# Designing a minibinder against a bacterial 2Fe-2S ferredoxin

Target ferredoxin: MTMSVKKYDIGWVDAFQSGKLYSIRVAGRKMVLARRGDEFFALRDVCPHQGAKLSSGLLTGEVVAEYPGQQPKLRREGEFLSCPWHGWKIDLRTGCFPLKEPECVRVRRYAVHLEDERVLVALSAKGSLRQSKLD

Starting binder: QSPEAAERIMRALFYTADWAFALDRLAAKTGDEAVRIQKDAVFDQVVDLAERAPYSREQMVSFLRSLLERGNVSPDTRRKIERIIRQ

Folding the sequences together gives this model.
């Protein structure tokens, strides 16, 4: 159930580079905006571990090692936000921060919409899911 | 000291740490000795990178403590970390 959604225009799509993080403020809320290719993600700019400013971190992938003798592989580049203090990864698609496996703590995400080459961040009472794609 | 150099070091640190943790999980799953030896070596490299990272001393110490909490480092690497923390 969504009572109301307000969209805040934060700029042109082309103002934001793929692979970069931006500190933004939307309706008084500090957020980190991440761009990966045609996808945008907005999250609360506070790491749930010890409160680091996530916008000071890096967009990364994940390293996998699946069996002995395998060369390590880098996957899902730009799909994780690595916290600057301890390098914990937040999955941008889910908001999951694996503080205590198998459980995760979710970082608050904000829906991002692309309209007429503008980047719009949505605020709602029910916590919107992400839907920021150019395609 | 430049922002670009600082970012490169931090990226190297985070990817190398991620690699160490991936090997740590694989070693635990398989019991493979070669994986364990590699895991120990990669964790030791993480410590070296953390010392070069653009961290304050307090942040570096915090990172190294987190490494001990999260990963199975070798006794030699644990002693190395503990010496750094005590300085």
């Amino acid at each position: 159930m969504t009572m109301s959604v307000k969209k805040y225009d934060i700029g042109w799509v082309d103002a934001f580079q793929s692979g970069k993080l931006y500190s933004i403020r939307v309706a008084g809320r500090k957020m980190v905006l991440a761009r990966r290719g045609d996808e945008f993600f907005a999250l609360r700019d506070v790491c749930p571990h010890q409160g680091a400013k996530l916008s000071s971190g890096l967009l990364t992938g994940e390293v996998v090692a699946e069996y002995p003798g395998q060369q390590p592989k880098l996957r899902r580049e730009g799909e994780f936000l690595s916290c600057p203090w301890h390098g914990w990864k937040i999955d941008l698609r889910t908001g999951c921060f694996p503080l205590k496996e198998p459980e995760c703590v979710r970082v608050r995400r904000y829906a991002v919409h692309l309209e007429d080459e503008r980047v719009l961040v949505a605020l709602s009472a029910k916590g919107s899911l992400r839907q920021s794609k150019l395609d | 000291q430049s922002p670009e150099a600082a970012e490169r070091i931090m990226r190297a640190l985070f990817y190398t740490a991620d690699w160490a943790f991936a090997l740590d999980r694989l070693a635990a799953k398989t019991g493979d000795e070669a994986v364990r030896i590699q895991k120990d070596a990669v964790f030791d490299q993480v410590v070296d990178l953390a010392e070069r990272a653009p961290y304050s001393r307090e942040q570096m110490v915090s990172f190294l403590r987190s490494l001990l909490e999260r990963g199975n480092v070798s006794p030699d690497t644990r002693r190395k970390i503990e010496r750094i923390i005590r300085q």

All structures and binding effects described here were computed, and however reasonable they look, none was measured.

## Design 1: A22I and F63H

In the starting binder, the first working design, Ala22 on helix 1 only grazed the target's Val63, Val64 and Ala65, while Phe63 on helix 3 lay against the target's His86. With both replaced, predicted binding was weaker, and the changes were dropped.

Ile22 packed against the two valines, and His63 touched the target's Trp85 and His86, hydrogen bonding to the Trp85 backbone. However, the binder's Asp18 lost its hydrogen bond to the target's Val63, and Trp19 lost contact with that valine. The branched isoleucine may have crowded its neighbours, though either change could have been responsible.

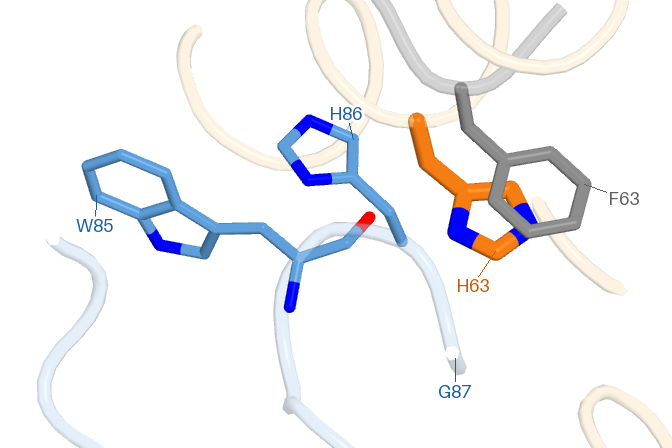
F63H near the target's Trp85, His86 and Gly87, with the old side chain in gray, the new one in orange and target residues in blue. Throughout, dashed lines are the polar contacts of just the one model drawn; the discussion ignores those that don't recur across predictions.

## Design 2: S62N

Ser62, on binder helix 3, formed a hydrogen bond with the target's His86. Asparagine in its place left predicted binding about the same, so serine stayed.

Asn62 lost the bond and barely reached the histidine. That hydrogen bond therefore seemed to contribute little.

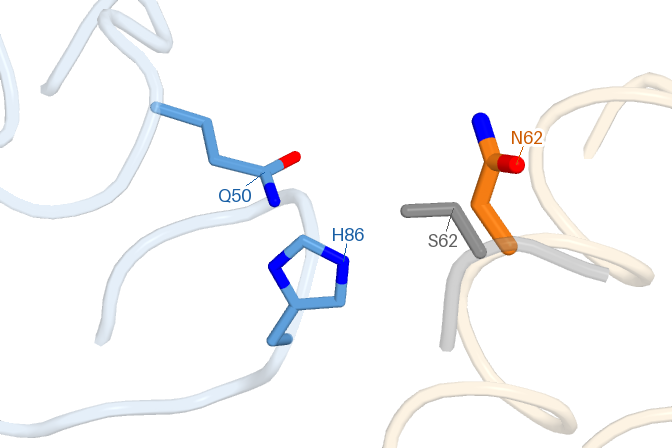
S62N beside the target's Gln50 and His86.

## Design 3: W19L and L23W

These changes moved a tryptophan one turn along binder helix 1. Trp19 had rested on the target's Val63 and Pro72, and Leu23 had just brushed its Ala65. The design came out level in the prediction and was not adopted.

Leu19 kept both of the old contacts, and Trp23 settled against the target's Pro72. The same nonpolar patch remained covered, which suggested that it did not require a large ring at position 19.

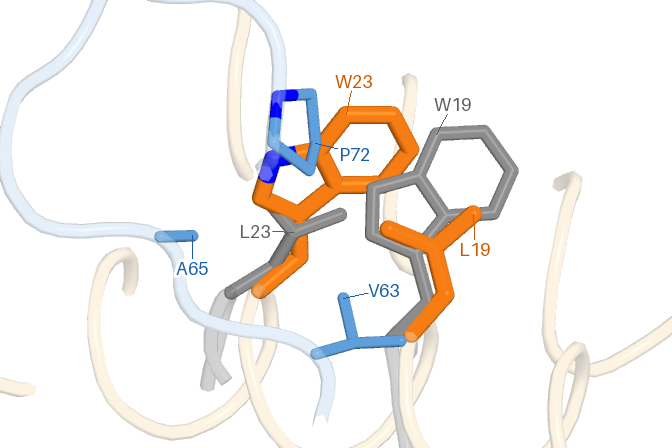
W19L and L23W with the target's Val63, Ala65 and Pro72.

## Design 4: W19A and A22S

The binder's Trp19, lying on the target's Val63 and Pro72, was cut back to alanine. Ala22, in loose contact with the target from Val63 to Ala65, gained a hydroxyl group. The modelled interaction got stronger, and this became the working design.

Ala19 still touched Pro72. Ser22 packed against the target's Val64 and hydrogen bonded to the backbone of Ala65, and the binder's Leu23 now reached both Ala65 and Pro72. Removing the bulky ring may have let the helix sit closer, with serine satisfying an exposed backbone group. The two contributions could not be separated.

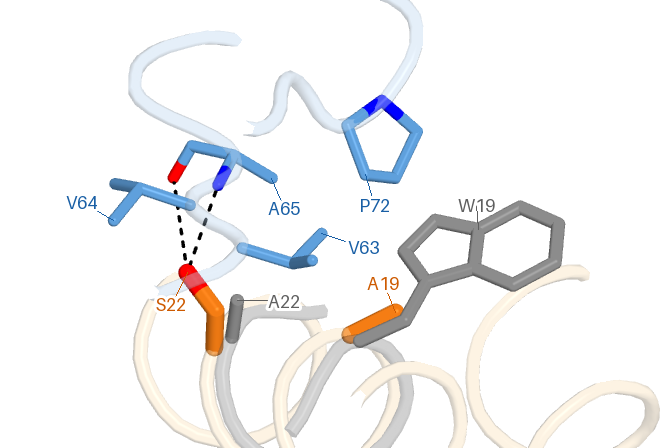
A22S and W19A against the target's Val63, Val64, Ala65 and Pro72.

## Design 5: F14A

Phe14, on binder helix 1, spread its ring across the target's Leu58, Ser82, Cys83, Pro84 and Gly87. The alanine version came out behind in the prediction, and phenylalanine was retained.

Ala14 made only glancing contact with the target's Ser82 and Lys89. As this was a lone change, the loss could be assigned to position 14. A broad nonpolar ring can shield a surface from water, and a methyl group was probably too small to do so.

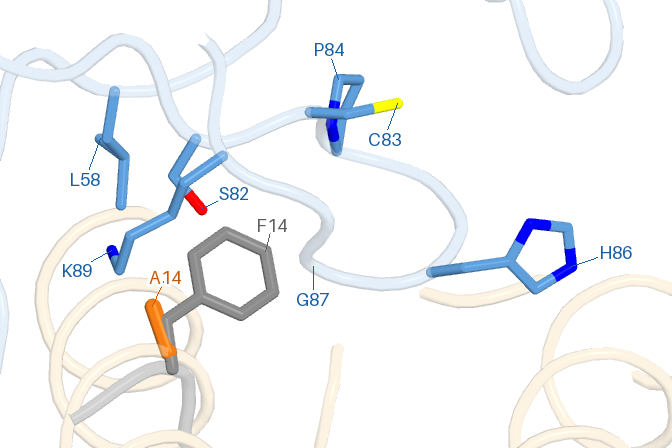
F14A at the target patch that includes Leu58, Ser82, Cys83, Pro84 and Gly87.

## Design 6: A19I and D32A

The binder's Ala19 touched the target's Pro72, and Asp32, in the loop after helix 1, leaned on its Pro68. Changing both weakened the modelled interaction, so neither change was kept.

Ile19 added a contact with the target's Val63, but the binder's Leu23 came away from Pro72, and Ala32 had no lasting contact with the target. Extra bulk at position 19 may have held the helix off the surface, although the loop change could also have mattered.

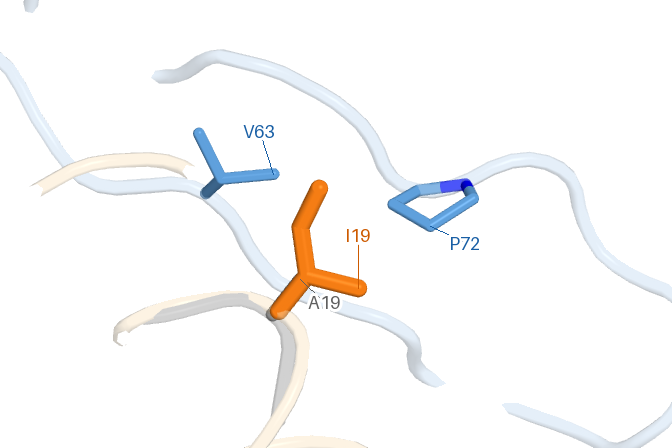
A19I next to the target's Val63 and Pro72.

## Design 7: A19K and S62H

Lysine replaced the binder's Ala19, which lay on the target's Pro72, and histidine replaced Ser62, the hydrogen bond partner of the target's His86. Predicted binding was weaker, and the working design stood.

Lys19 packed against the target's Val63 and Pro72, while His62 merely skimmed Gln50 and His86. The binder's Arg70 also lost its bond to the His86 backbone. Losing the Ser62 bond had cost little in design 2, so likelier explanations were a long, charged side chain on a nonpolar patch or the bulk of the new histidine.

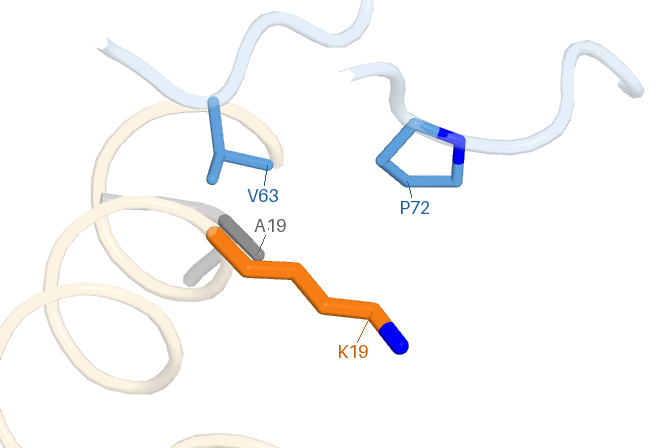
A19K beside the target's Val63 and Pro72.

## Design 8: K29R

Lys29, near the end of binder helix 1, had no persistent contact with the target. Switching it to arginine made no real difference to predicted binding, and lysine remained.

Arg29 did form a hydrogen bond to the backbone of the target's Glu66. At the edge of an interface, such a bond competes with water and restrains a flexible side chain, which may explain the absence of a gain.

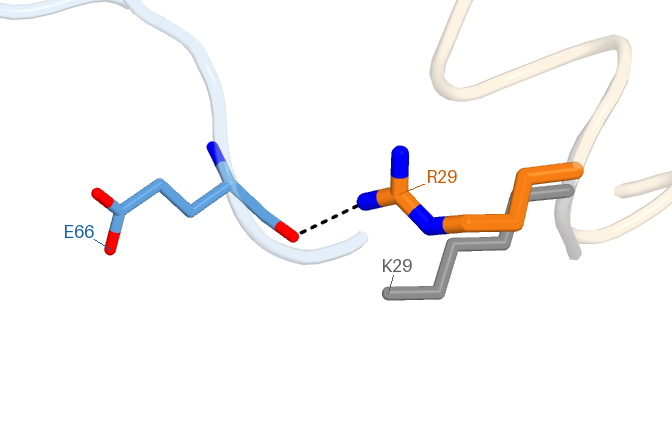
K29R and the target's Glu66.

## Design 9: F14H and L26Q

Two nonpolar residues on binder helix 1 became polar. Phe14 had covered the target patch around Leu58 and Pro84, and Leu26 had lain along the target loop from Ala65 to Pro68. The design came out far behind in the prediction and was discarded.

His14 hydrogen bonded to the target's Ser82 and touched Gly87, but gave up the rest of the patch. Gln26 only skimmed the loop, and the binder's Leu23 lost Ala65 while Asp32 and Val35 lost Pro68. Packing had thus loosened at both ends of the helix, probably by more than new hydrogen bonds could repay.

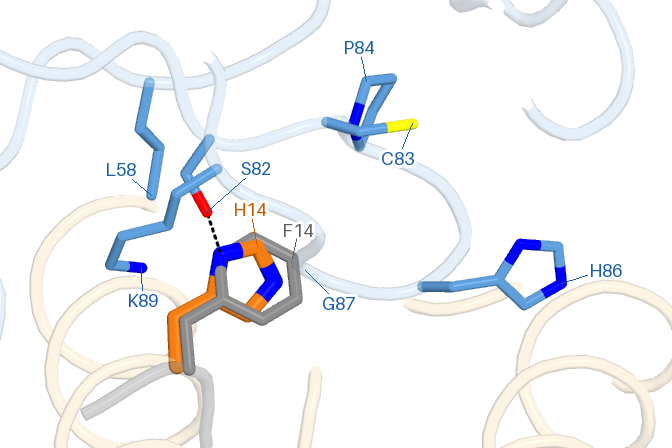
F14H among the target's Leu58, Ser82, Pro84 and Gly87.

## Design 10: D44S

Asp44, on binder helix 2, made no regular contact with the target. The modelled interaction was essentially unchanged with serine there, and the change was not carried forward.

Ser44 did not engage the target either. This position apparently lay outside the binding surface, where removing a negative charge mattered little.

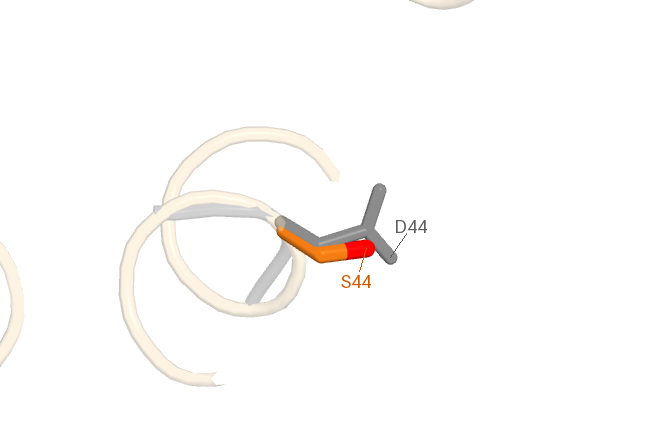
D44S, with no target residue close enough to be drawn.

## Design 11: D18A

Asp18, in the middle of binder helix 1, packed against the target's Val63, hydrogen bonded to its backbone and formed a salt bridge with the target's Lys89. Alanine gave weaker predicted binding, so aspartate stayed.

Ala18 preserved the packing but neither polar interaction, and a salt bridge appearing between the binder's Arg11 and the target's Glu77 did not compensate. The carboxylate probably mattered because it could satisfy a backbone group and a positive charge at once.

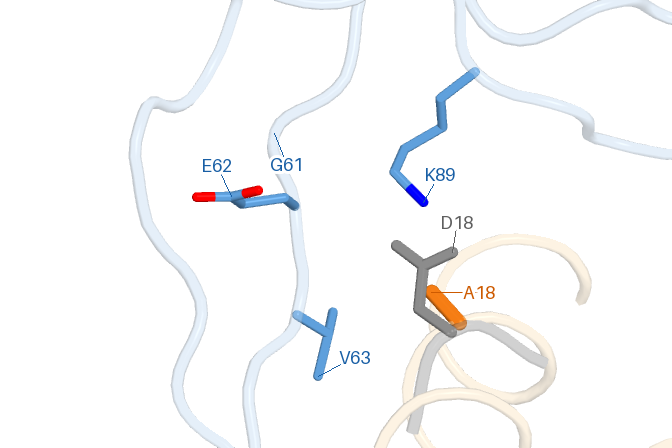
D18A near the target's Val63 and Lys89.

## Design 12: Y15L and Y55F

Tyr15, on binder helix 1, touched the target's Thr60, Gly61, Val63 and Leu74 and hydrogen bonded to the Gly61 backbone. Tyr55, in a binder loop, bonded to the backbone at the target's Pro84 and Trp85. Replacing both tyrosines left the design roughly even in the prediction, and the working design was unchanged.

Leu15 held on to Val63 and Leu74, while Phe55 barely met its former partners. The tyrosine hydrogen bonds appeared dispensable, though new contacts may have masked a cost: the binder's Arg11 paired with the target's Glu77, and Ala19 reached its Val63.

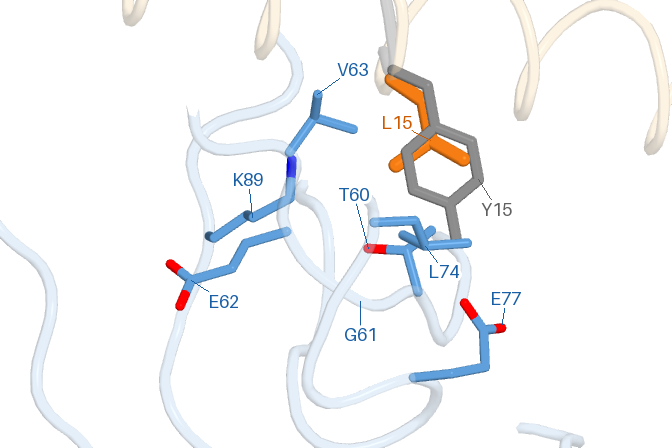
Y15L with the target's Thr60, Gly61, Val63 and Leu74.

## Design 13: F14V and L26F

Valine replaced the binder's Phe14 on the target patch around Leu58 and Pro84, and phenylalanine replaced Leu26 along the target's Ala65 to Pro68. Predicted binding was much weaker, and both changes were rejected.

Val14 packed only against the target's Ser82. Phe26 touched Glu66, Tyr67 and Pro68 but not Ala65, and the binder's Leu23 and Thr30 lost their packing on the target. Both replacements were hydrophobic, so shape seemed to matter too. The drop exceeded that for F14A alone, hinting that the ring fitted poorly at position 26, though this was not tested separately.

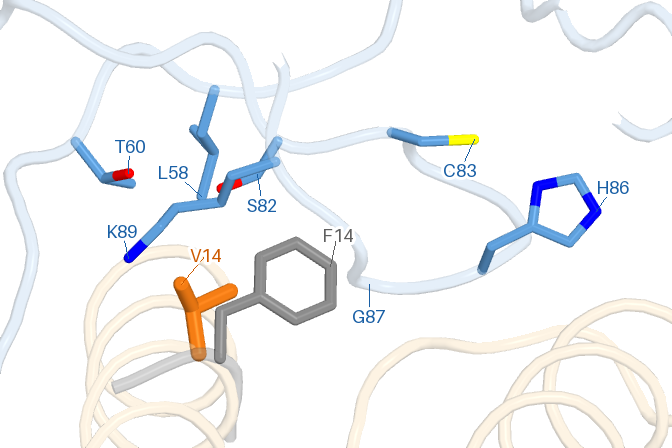
F14V facing the target's Leu58, Ser82, Cys83 and Gly87.

## Design 14: F14T and F63I

Two binder rings were removed together: Phe14 from the target patch around Leu58 and Pro84, and Phe63 from the target's His86. The modelled interaction got weaker, and both phenylalanines were retained.

Thr14 hardly reached the target's Ser82 and Lys89, much like alanine before it. Ile63 only brushed Trp85, and the binder's Tyr55 lost its bond to that residue's backbone. Uncovering the Phe14 patch could have been enough to explain the result, leaving the importance of Phe63 uncertain.

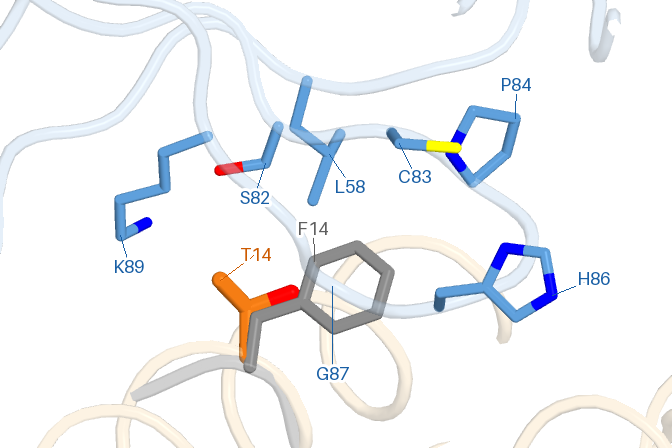
F14T at the target surface formed by Leu58, Ser82, Pro84, Gly87 and Lys89.

## Design 15: F21Y

Phe21, on binder helix 1, had no consistent contact with the target, and tyrosine added just a hydroxyl group to it. This design came out ahead in the prediction and became the working design.

Tyr21 itself only grazed the target's Trp88. Elsewhere, the binder's Ser66 packed against Trp88, Glu69 hydrogen bonded to the target's His49, and Ala19 reached its Val63. Meanwhile, the binder's Tyr55 and Arg70 lost backbone bonds to Pro84 and His86, and Phe14 lost Cys83. Helix 3 may have settled into a better position, but the tyrosine's own contact did not explain the gain.

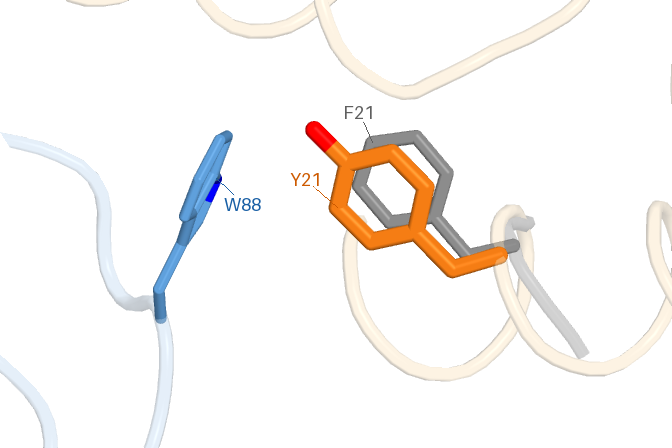
F21Y near the target's Trp88.

## Design 16: R11N and D32P

The binder's Arg11, early in helix 1, hydrogen bonded to the backbone of the target's Leu59 and formed a salt bridge with Glu77. Asp32, in the binder loop, touched the target's Pro68. Predicted binding held about steady after both changes, and they were not adopted.

Asn11 lay only loosely against the target's Leu58 and Thr60, and Pro32 made no stable contact. However, the binder's Ala34 took over packing on Pro68, and Gln38 bonded to the backbone of the target's Gly69 and Gln70. Either the lost contacts were minor or the new ones offset them.

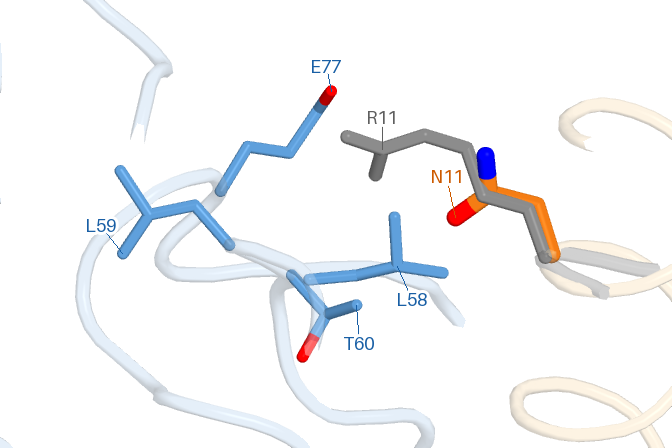
R11N with the target's Leu58, Leu59, Thr60 and Glu77.

## Design 17: S22A and R70H

The binder's Ser22 packed against the target's Val64 and bonded to the Ala65 backbone. Arg70, on binder helix 3, lay on the target's Trp88 and Pro98 and formed a salt bridge with Glu101. The pair of changes fell behind in the prediction and was set aside.

Ala22 kept the packing without the hydrogen bond. His70 touched the target's Trp88 and Lys100 but, being shorter and mostly uncharged, made no salt bridge. The binder's Ala19, Ser66 and Glu69 also lost their contacts with Pro72, Trp88 and His49, respectively. Losing either polar interaction could have contributed.

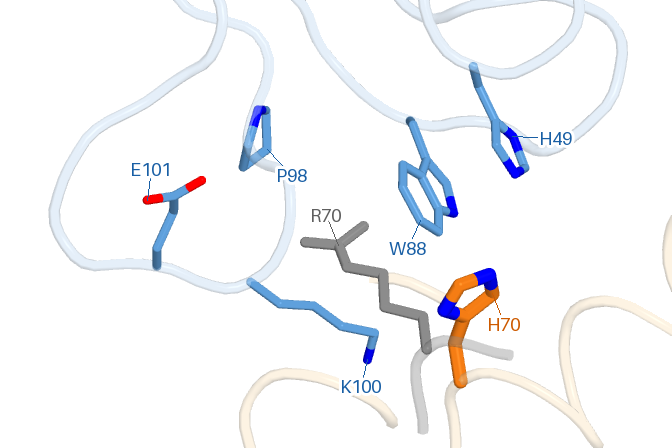
R70H among the target's Trp88, Pro98, Lys100 and Glu101.

## The final design and what the target wants

The best binder overall was design 15, which carried W19A, F21Y and A22S. Its predicted binding was much stronger than that of the starting binder, and its interface was modelled with confidence.

Final binder: QSPEAAERIMRALFYTADAAYSLDRLAAKTGDEAVRIQKDAVFDQVVDLAERAPYSREQMVSFLRSLLERGNVSPDTRRKIERIIRQ

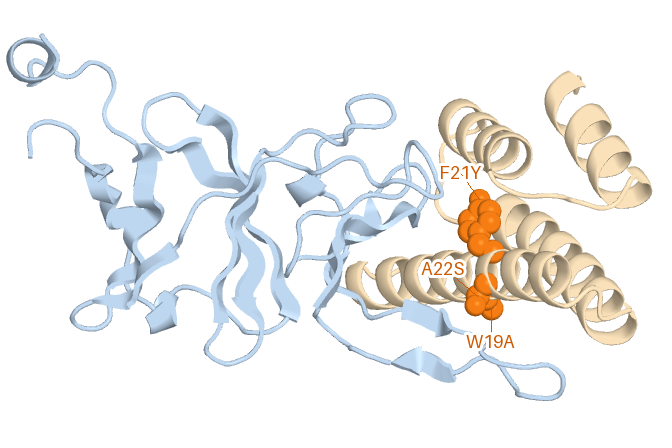
The final complex, with the target in pale blue, the binder in pale orange and the side chains that differ from the start as orange spheres.

The predictions favored an interface carried mainly by binder helix 1. Single changes gave the clearest support for a broad nonpolar ring at position 14, over the target's Leu58 and Pro84, and a carboxylate at position 18, between its Val63 backbone and Lys89. They also favored tyrosine over phenylalanine at position 21, for less clear reasons.

Paired changes pointed to a small residue at binder position 19 together with serine at 22, which bonded to the target's Ala65 backbone, and to leucine at 26 along the loop ending in Pro68. On helix 3, they tentatively favored Phe63 against the target's His86 and Arg70 reaching its Trp88 and Glu101.

The predictions argued against small or polar replacements for the binder's Phe14 and against removing the Asp18 carboxylate. Less directly, they disfavored crowding positions 19 and 22 or putting glutamine or phenylalanine at 26. Hydrogen bonds gained or lost at binder positions 29 and 62 made little predicted difference, so a close fit along helix 1 appeared to matter more than extra bonds at the edges.